Designing a nanobody against RelE

The target is the mRNA-degrading endonuclease RelE of the RelBE toxin-antitoxin system from Actinomycetes.

Target sequence: MSTPEHGHDEEQRQPYTLTLRRPARRALAEELPLEAAIAVGELLSGDLLTSPRRVGKRLYPPLDHLYSARRGEYRILYEINDHTRTVTVASIRHRRDAYHT

Starting nanobody, numbered sequentially rather than by an antibody scheme: EVQLLESGGGEVQPGGSLRLSCAASGFTFGRYIMSWYRQAPGKQREWVSIILVLGVTLYAESVKGRFTISRDNAKNTLYLQMSSLRAEDTAVYYCARKEFGRGGRPLPLDSLYWGQGTLVTVKP

Predicted structure:
């Protein structure tokens, strides 16, 4: 496979630290089907922490402090704090339930 | 080289307890999703428990309340504490590391790197 364009950032910096807010933790532990929980867990432990801006899209104002990534039928909303190098996952929702934040 | 080495199996009476360990080497243990599977004689391997990111744990219904998965990242070791053991828990227990895709590609749920297994026998 071809070399990713952002490999230099991964080589130069430590991965971000992950934090889950209660809705996201509850989703993983109690709400997602097993397959989805594992697939989302892979994203959260991997690419989200090494390249959080690459794996998701920034939302539009007034929610432009948030990013959204997808894994399967689920949307993951998160914030990036570069000062603390922390990615905080705010929620994990089925994409068809978007009106329930 | 990636290695997963299970230990702690043995014979136990019904209602008894055992603690299984899985010593991991050759990879950054704390970054990986880890799981336990088991295989009884003549049956397909079945999922028992999984520990996800930040210590989120899930269990097969048949073991909820009796088994506890845990990990010690400083010791590169995965554990399964088993209690209230029953004859149907007799199986070879496998430690497994979930493989993940490079470059953002998801892999099948059962893309796993397996340990050698440890036998648990619950006497009738």
């Amino acid at each position: 496979m071809s070399t990713p364009e952002h490999g230099h950032d991964e080589e130069q910096r430590q991965p971000y630290t992950l934090t889950l807010r209660r809705p996201a933790r509850r989703a993983l532990a109690e709400e997602l089907p097993l397959e989805a929980a594992i697939a989302v867990g892979e994203l959260l432990s991997g690419d989200l922490l090494t390249s959080p801006r690459r794996v998701g899209k920034r939302l539009y104002p007034p929610l432009d402090h948030l990013y959204s990534a997808r894994r399967g039928e689920y949307r993951i909303l998160y914030e990036i704090n570069d000062h603390t190098r922390t990615v905080t996952v705010a929620s994990i929702r089925h994409r068809r339930d978007a009106y329930h934040t | 080289e990636v290695q997963l080495l299970e230990s702690g199996g043995g014979e136990v009476q019904p209602g008894g307890s055992l603690r299984l360990s899985c010593a991991a080497s050759g990879f950054t243990f704390g970054r990986y999703i880890m799981s336990w599977y088991r295989q009884a004689p003549g049956k397909q391997r079945e999922w028992v428990s999984i520990i996800l990111v930040l210590g989120v744990t899930l269990y097969a219904e048949s073991v909820k309340g009796r088994f506890t998965i845990s990990r010690d990242n400083a010791k590169n070791t995965l554990y399964l504490q088993m209690s209230s053991l029953r004859a149907e828990d007799t199986a070879v227990y496998y430690c497994a590391r979930k493989e993940f895709g490079r470059g953002g590609r998801p892999l099948p749920l059962d893309s796993l790197y397996w340990g050698q297994g440890t036998l648990v026998t619950v006497k009738p």

All structures and outcomes here are computed predictions, untested by experiment.

1. The nanobody receives R31S, L52W, G104M and L109I. Its Leu52 rests on target Leu28 and its Leu109 on target Glu35 and Ile38, while its Arg31 and Gly104 graze target Ser45 and Asp47, respectively. Is this variant a weaker or stronger partner? Much weaker, the prediction suggests, so the start remains the running best. No reliable binding position emerges. Tryptophan may be too bulky at 52, but no single replacement can be blamed.

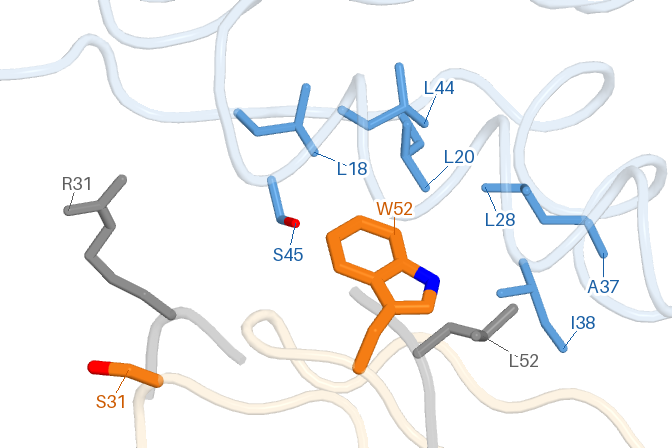
L52W and R31S near target Leu28 and Ser45, with old side chains gray, new ones orange and target residues blue. Here and below, any dashes link polar atoms that lie close in one sampled model; the discussion ignores those that don't recur across predictions.

2. Binder Leu54, in CDR2, lies against target Leu18, Thr19 and Leu20 and makes a backbone hydrogen bond to Arg25; binder Thr57 has no lasting contact. Does L54I with T57A improve binding, or is it a liability? It improves predicted binding and becomes the running best. Ile54 loses the hydrogen bond and sits against target Leu18, Leu44 and Ser45, while Ala57 brushes target Ala29. Binder Leu109 gains target Leu34, though two other contacts, with target Gly41 and Arg25, lapse. Isoleucine's branching may fit better between the target's strand and helix, but T57A could also contribute.

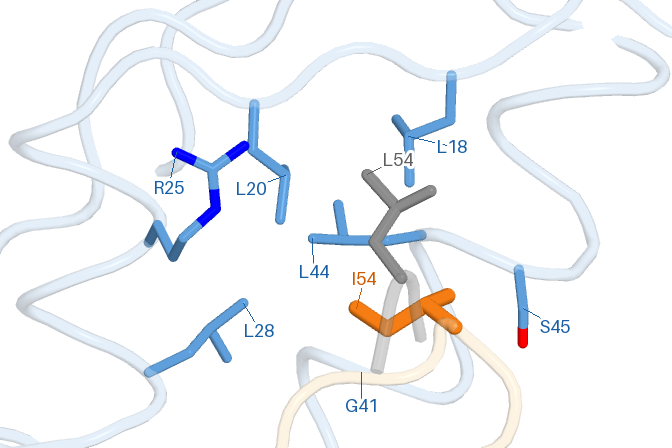
L54I among target Leu18, Leu20, Leu44 and Ser45.

3. Binder Ile33 meets target Glu42, Ile50 meets target Leu34 and Ile38, and Val56 meets target Leu28 and Ala29; Pro106 has no regular partner. Are I33V, I50W, V56L and P106M together neutral for binding? No, they are predicted to be highly detrimental. The nanobody cannot be placed with confidence, perhaps because larger side chains at 50 and 56 crowd the target's helices.

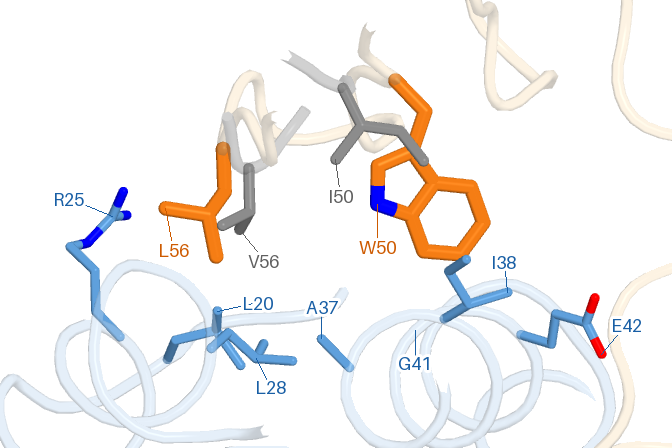
V56L and I50W near target Leu28 and Ile38.

4. Binder replacements I33V, I50M and V56I alter the same three contact positions, and L58I alters a leucine resting on target Leu28 and Ala29. Is the result a better binder, a worse one or equivalent? A far worse predicted binder, with no dependable pose. All four side chains stay hydrophobic, which suggests that shape matters here as well as greasiness.

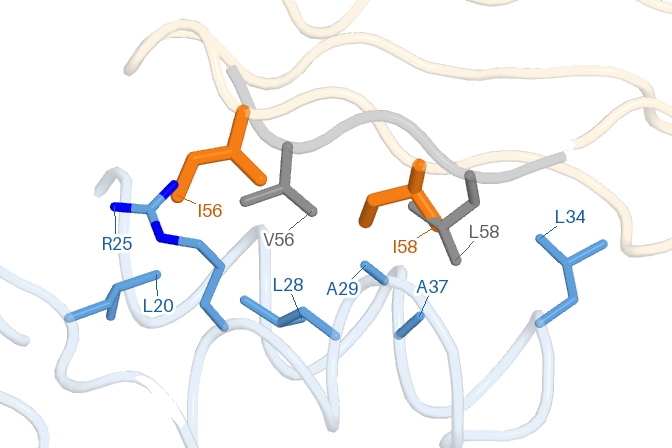
V56I and L58I near target Leu28, Ala29 and Leu34.

5. Binder Leu52 now touches target Ile38, Ile54 occupies the target's Leu18 patch, Ala57 grazes target Ala29, and Pro108 holds no contact. Is the L52D, I54W, A57K, P108L variant a weaker or stronger partner? Much weaker, by prediction, and its placement is unresolved. Burying aspartate's charge or fitting tryptophan into isoleucine's space could each be costly.

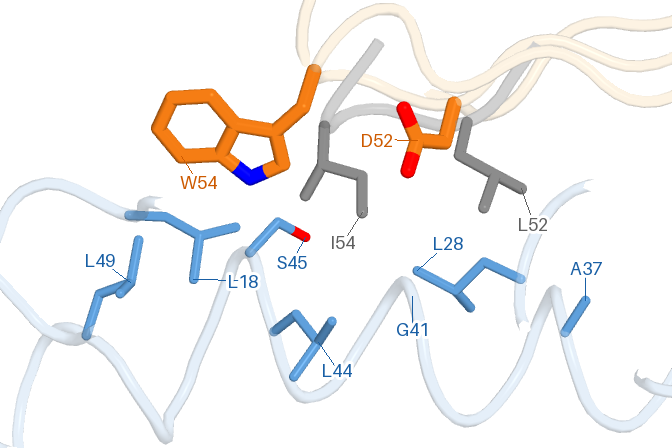
I54W and L52D, laid onto the earlier pose, near target Leu18, Leu28 and Leu44.

6. Binder Ile50 presses on target Leu34 and Ile38, whereas Pro106 has no stable contact. Does I50T with P106A improve binding, or is it a liability? It is a predicted liability. Neither new residue engages the target, and binder Leu109 loses target Leu34, although Lys98 gains target Ile38. The smaller, polar threonine probably covers this hydrophobic patch less well.

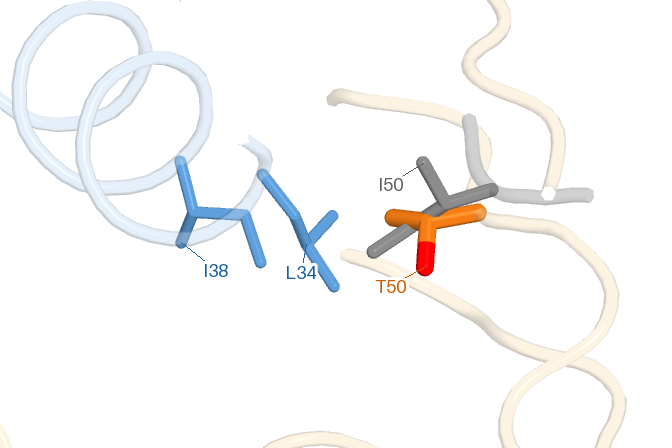
I50T beside target Leu34 and Ile38.

7. Binder Val53 leans on target Ser45, while binder Lys98 has no persistent partner in the running best. Is V53H with K98E a neutral change? No, it is computed to be very detrimental. His53 keeps the Ser45 contact and Glu98 makes none, but the nanobody shifts, and its Ile54 trades target Leu44 and Ser45 for Leu20. Histidine's bulk may displace the loop, or glutamate may be unwelcome near the target's acidic helix.

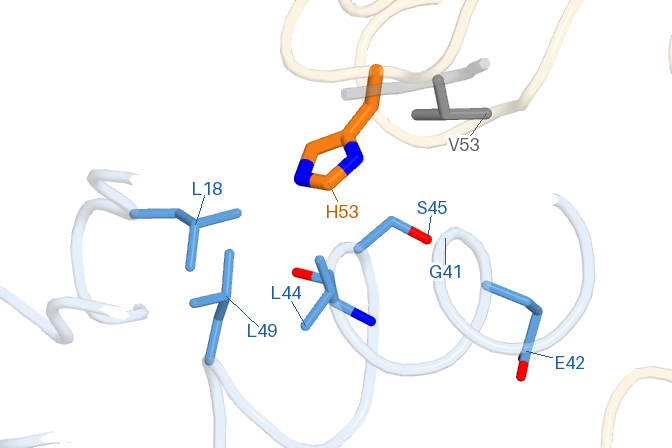
V53H near target Glu42, Leu44 and Ser45.

8. Binder replacements I54G and V56I change the residues on target Leu18 and Leu28, respectively; G101D and P106R change CDR3 residues without firm contacts. Better binder, worse binder or equivalent? Far worse, as modelled. In a shifted pose, Gly54 holds nothing, Ile56 adds target Arg25, Arg106 stays unengaged, and Asp101 approaches target Asp47. Lost packing and repulsion between like charges are both plausible causes.

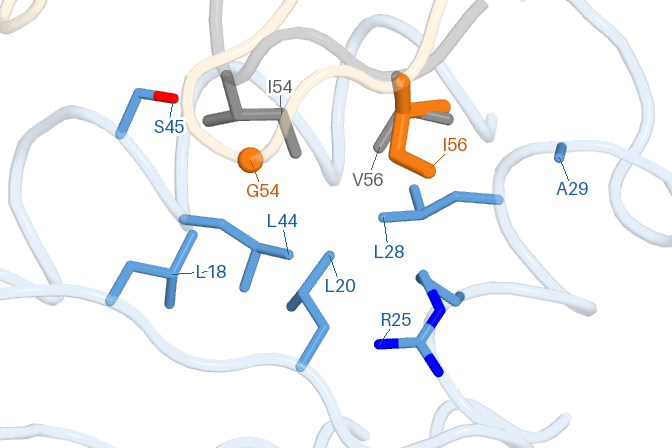
V56I and I54G near target Leu18, Arg25 and Leu28.

9. Binder Ile33, Leu52, Ile54 and Val56 touch target Glu42, Ile38, Leu18 and Leu28, respectively. Is the I33F, L52I, I54T, V56L variant a weaker or stronger partner? It is expected to be much weaker. No trustworthy complex emerges to explain why, though threonine's hydroxyl may be poorly suited to the target leucines around position 54.

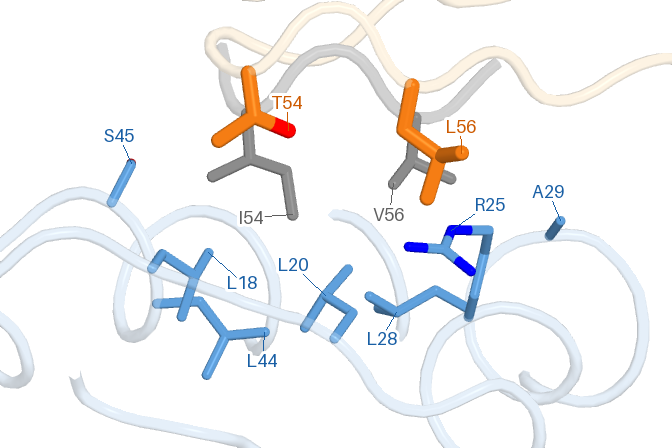
I54T and V56L, overlaid on the earlier pose, near target Leu18, Leu28 and Leu44.

10. Binder Ile54 nestles against target Leu18, Leu44 and Ser45, and binder Leu109 against target Leu34. Does I54S with L109M improve binding, or is it a liability? It is a large predicted liability, leaving the pose uncertain. Serine is probably too small and polar to stand in for isoleucine, although the methionine may share the blame.

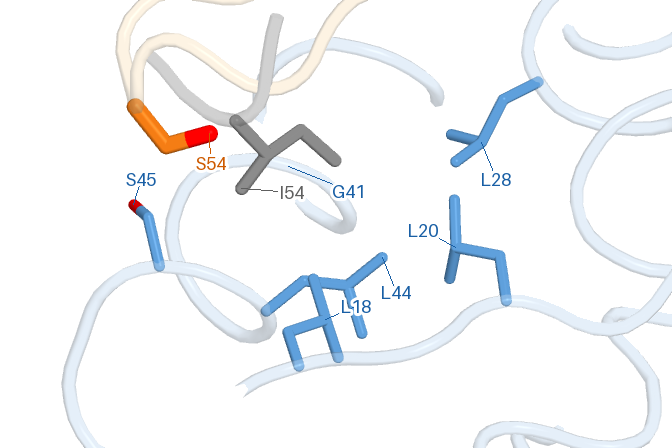
I54S among target Leu18, Leu44 and Ser45.

11. Binder Ile50 covers target Leu34 and Ile38, binder Val53 and Ile54 share target Ser45, and Lys98 is unengaged. Is the combination I50M, V53Y, I54R and K98Y neutral? No, it is severely detrimental in the prediction. No clear binding arrangement results; placing arginine's charge among the target's leucines is one possible reason.

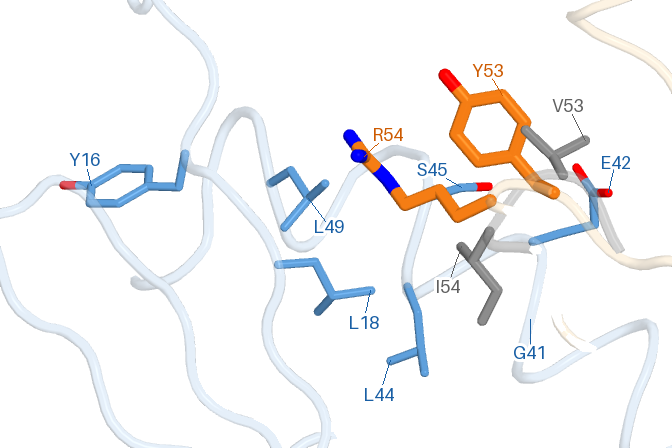
I54R and V53Y, superimposed on the earlier pose, near target Leu18, Leu44 and Ser45.

12. The nanobody takes V53Q and I54S where it touches target Ser45, V56F where it touches Leu28 and Ala29, and L109I where it touches Leu34. Is it better, worse or equivalent? Far worse, computationally, with no settled position on the target. Serine again removes hydrophobic bulk at 54, and phenylalanine may overfill the space at 56.

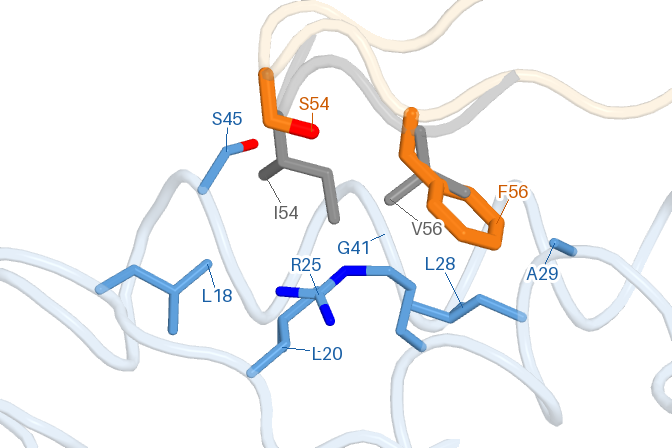
I54S and V56F, laid onto the earlier pose, near target Leu18, Leu28 and Ala29.

13. Binder Ile33 contacts target Glu42, Val53 contacts target Ser45, and Leu58 contacts target Leu28 and Ala29, the last of which Ala57 also skims. Is the I33W, V53K, A57M, L58Y variant a weaker or stronger partner? Much weaker, the prediction indicates. Its contacts cannot be read reliably, but every replacement adds bulk, so crowding is plausible.

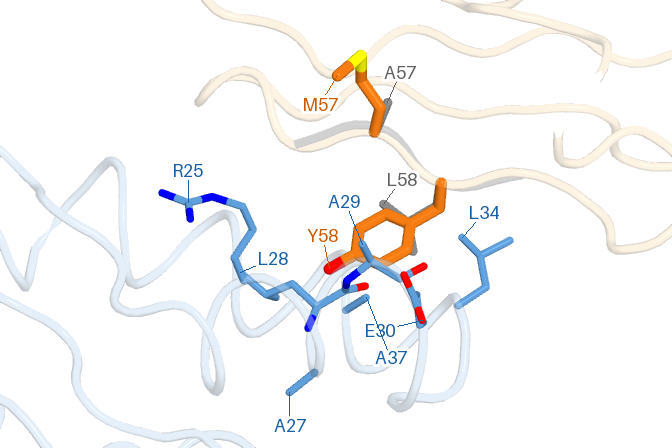
L58Y and A57M, overlaid on the earlier pose, near target Leu28, Ala29 and Leu34.

14. Binder Ile50 and Leu52 both bear on target Ile38, Val53 touches target Ser45, and Pro106 lacks a partner. Do I50W, L52H, V53H and P106W improve binding, or are they a liability? They are a major predicted liability, yielding no convincing pose. Rigid rings may fit poorly where aliphatic side chains met the helix.

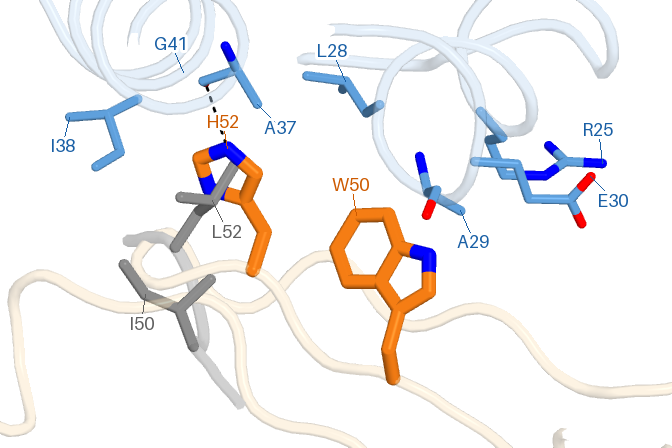
L52H and I50W near target Leu28, Ala37 and Ile38.

15. Binder Arg31 and Met34 make no sustained target contact, while Ile54 and Val56 cover the target's Leu18 and Leu28 patches. Are R31Y, M34D, I54D and V56S together neutral? No, they are modelled as very detrimental. The nanobody sits differently: Tyr31 meets target Leu34, Asp54 only brushes target Glu42, and Ser56 grazes target Gly41 and Ser45. Polar replacements probably undo CDR2's hydrophobic grip, and Asp34, at a normally buried position, may disturb the fold.

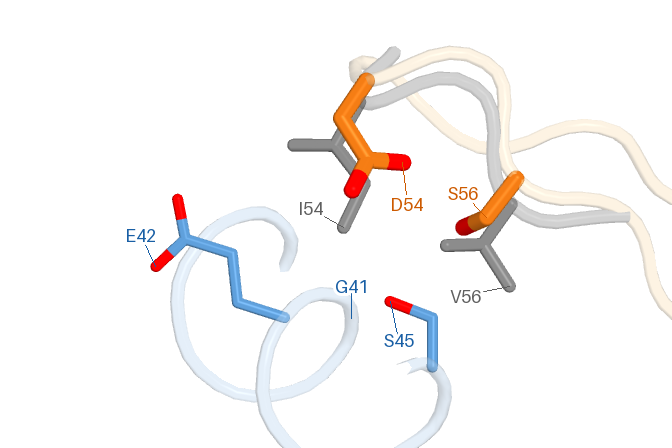
I54D and V56S near target Gly41, Glu42 and Ser45, with the old binder laid onto the new pose.

16. Binder Val53 rests on target Ser45 and Leu58 on target Leu28 and Ala29; binder Pro108 and Ser111 have no consistent contacts. Do V53R, L58I, P108S and S111N give a better binder, a worse one or an equivalent? A better predicted binder, and all four enter the running best. Arg53 forms a salt bridge with target Glu42, Ile58 moves to target Leu34, and the CDR3 pair remains unengaged. Charge pairing may help, though its effect is not isolated.

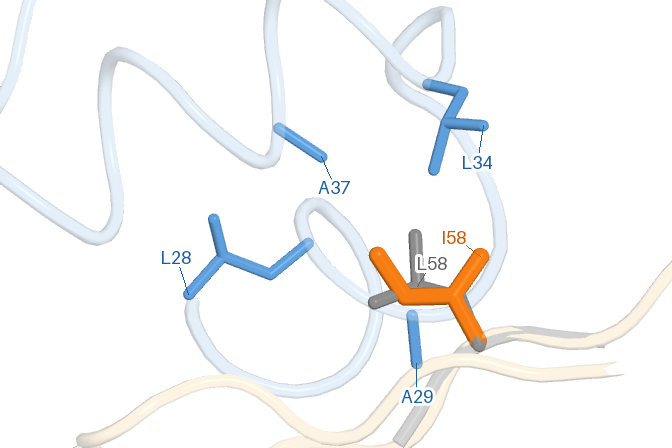
L58I near target Leu28, Ala29 and Leu34.

17. Binder Val56 sits on target Leu28 and Ala29, and binder Ala57 just reaches that same alanine. Is the V56W, A57F variant a weaker or stronger partner? Much weaker, according to the prediction, with no secure placement. Two adjacent aromatic side chains may need more room than this helix leaves.

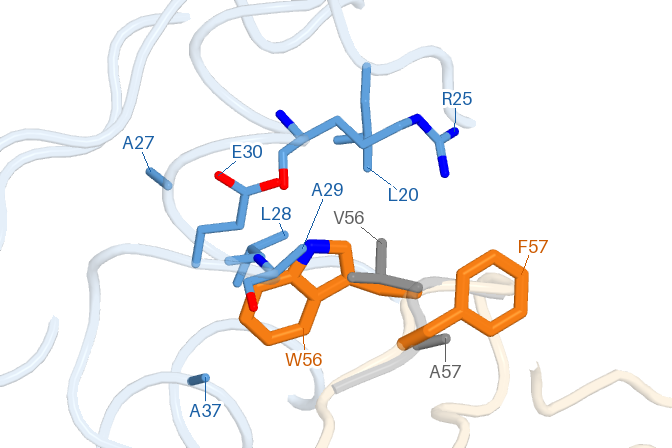
V56W and A57F, superimposed on the earlier pose, near target Arg25, Leu28 and Ala29.

18. Binder Arg53 pairs with target Glu42, which Phe100 grazes; Ile58 touches target Leu34, and Leu107 touches target Ile38. Do R53V, I58L, F100K and L107G improve binding, or are they a liability? They improve predicted binding and are kept. The restored Val53 and Leu58 return to target Ser45 and Ala29. Lys100 finds no lasting partner, and Gly107 skims target Glu35, Ile38, Ala39 and Glu42. Binder Lys98 now lies on target Ile38 and forms a salt bridge with Glu42, while binder Arg105 forms one with target Glu35. Glycine may let CDR3 settle against the acidic helix, aided by lysine's charge, but the four effects cannot be separated.

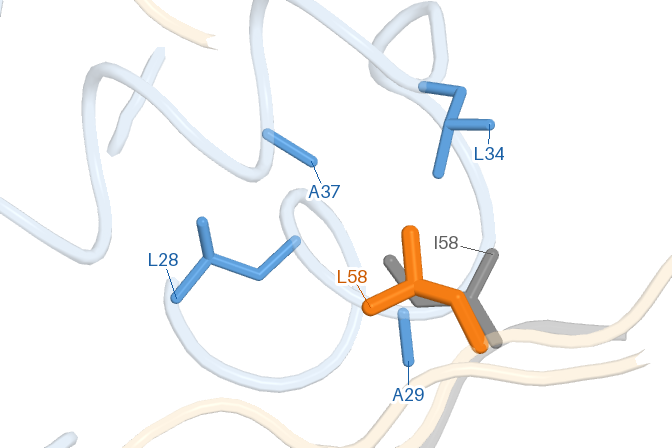
I58L near target Leu28, Ala29 and Leu34.

The overall best comes from trial 18 and carries L54I, T57A, F100K, L107G, P108S and S111N. It is predicted to be far better than the start, with a confidently modelled interface.

Final sequence: EVQLLESGGGEVQPGGSLRLSCAASGFTFGRYIMSWYRQAPGKQREWVSIILVIGVALYAESVKGRFTISRDNAKNTLYLQMSSLRAEDTAVYYCARKEKGRGGRPGSLDNLYWGQGTLVTVKP

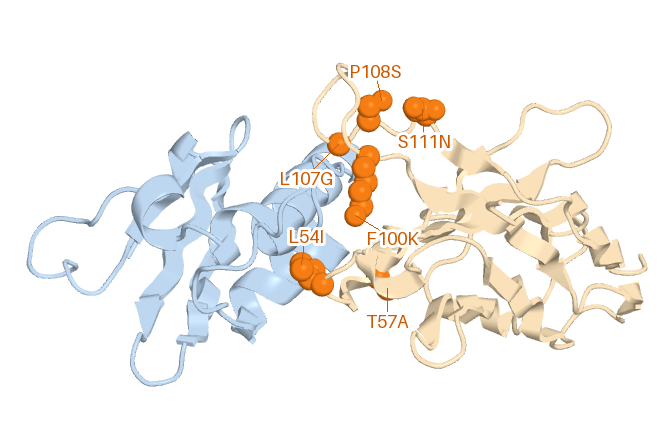
The final complex, with the target pale blue, the binder pale orange and side chains that differ from the start as orange spheres.

What does this target want from a binder? The predictions favor modestly sized aliphatic side chains in CDR2: Ile54 on target Leu18, Leu44 and Ser45, Val56 on target Leu28 and Ala29, Leu58 on target Ala29, and Ile50 and Leu52 on target Ile38. Binder Trp47 and Leu109 cover target Leu34, and Ile33 rests on target Glu42. Position 53 appears more permissive, since improved designs carry either valine or arginine.

Beside this hydrophobic center, the predictions favor positive side chains, with binder Lys98 and Arg105 pairing with target Glu42 and Glu35. They disfavor combinations that put tiny, polar or charged residues at 54, threonine at 50, large rings at 33, 50, 52, 54 or 56, or acidic residues at 98 or 101. Because replacements always come in groups, each of these preferences remains an inference.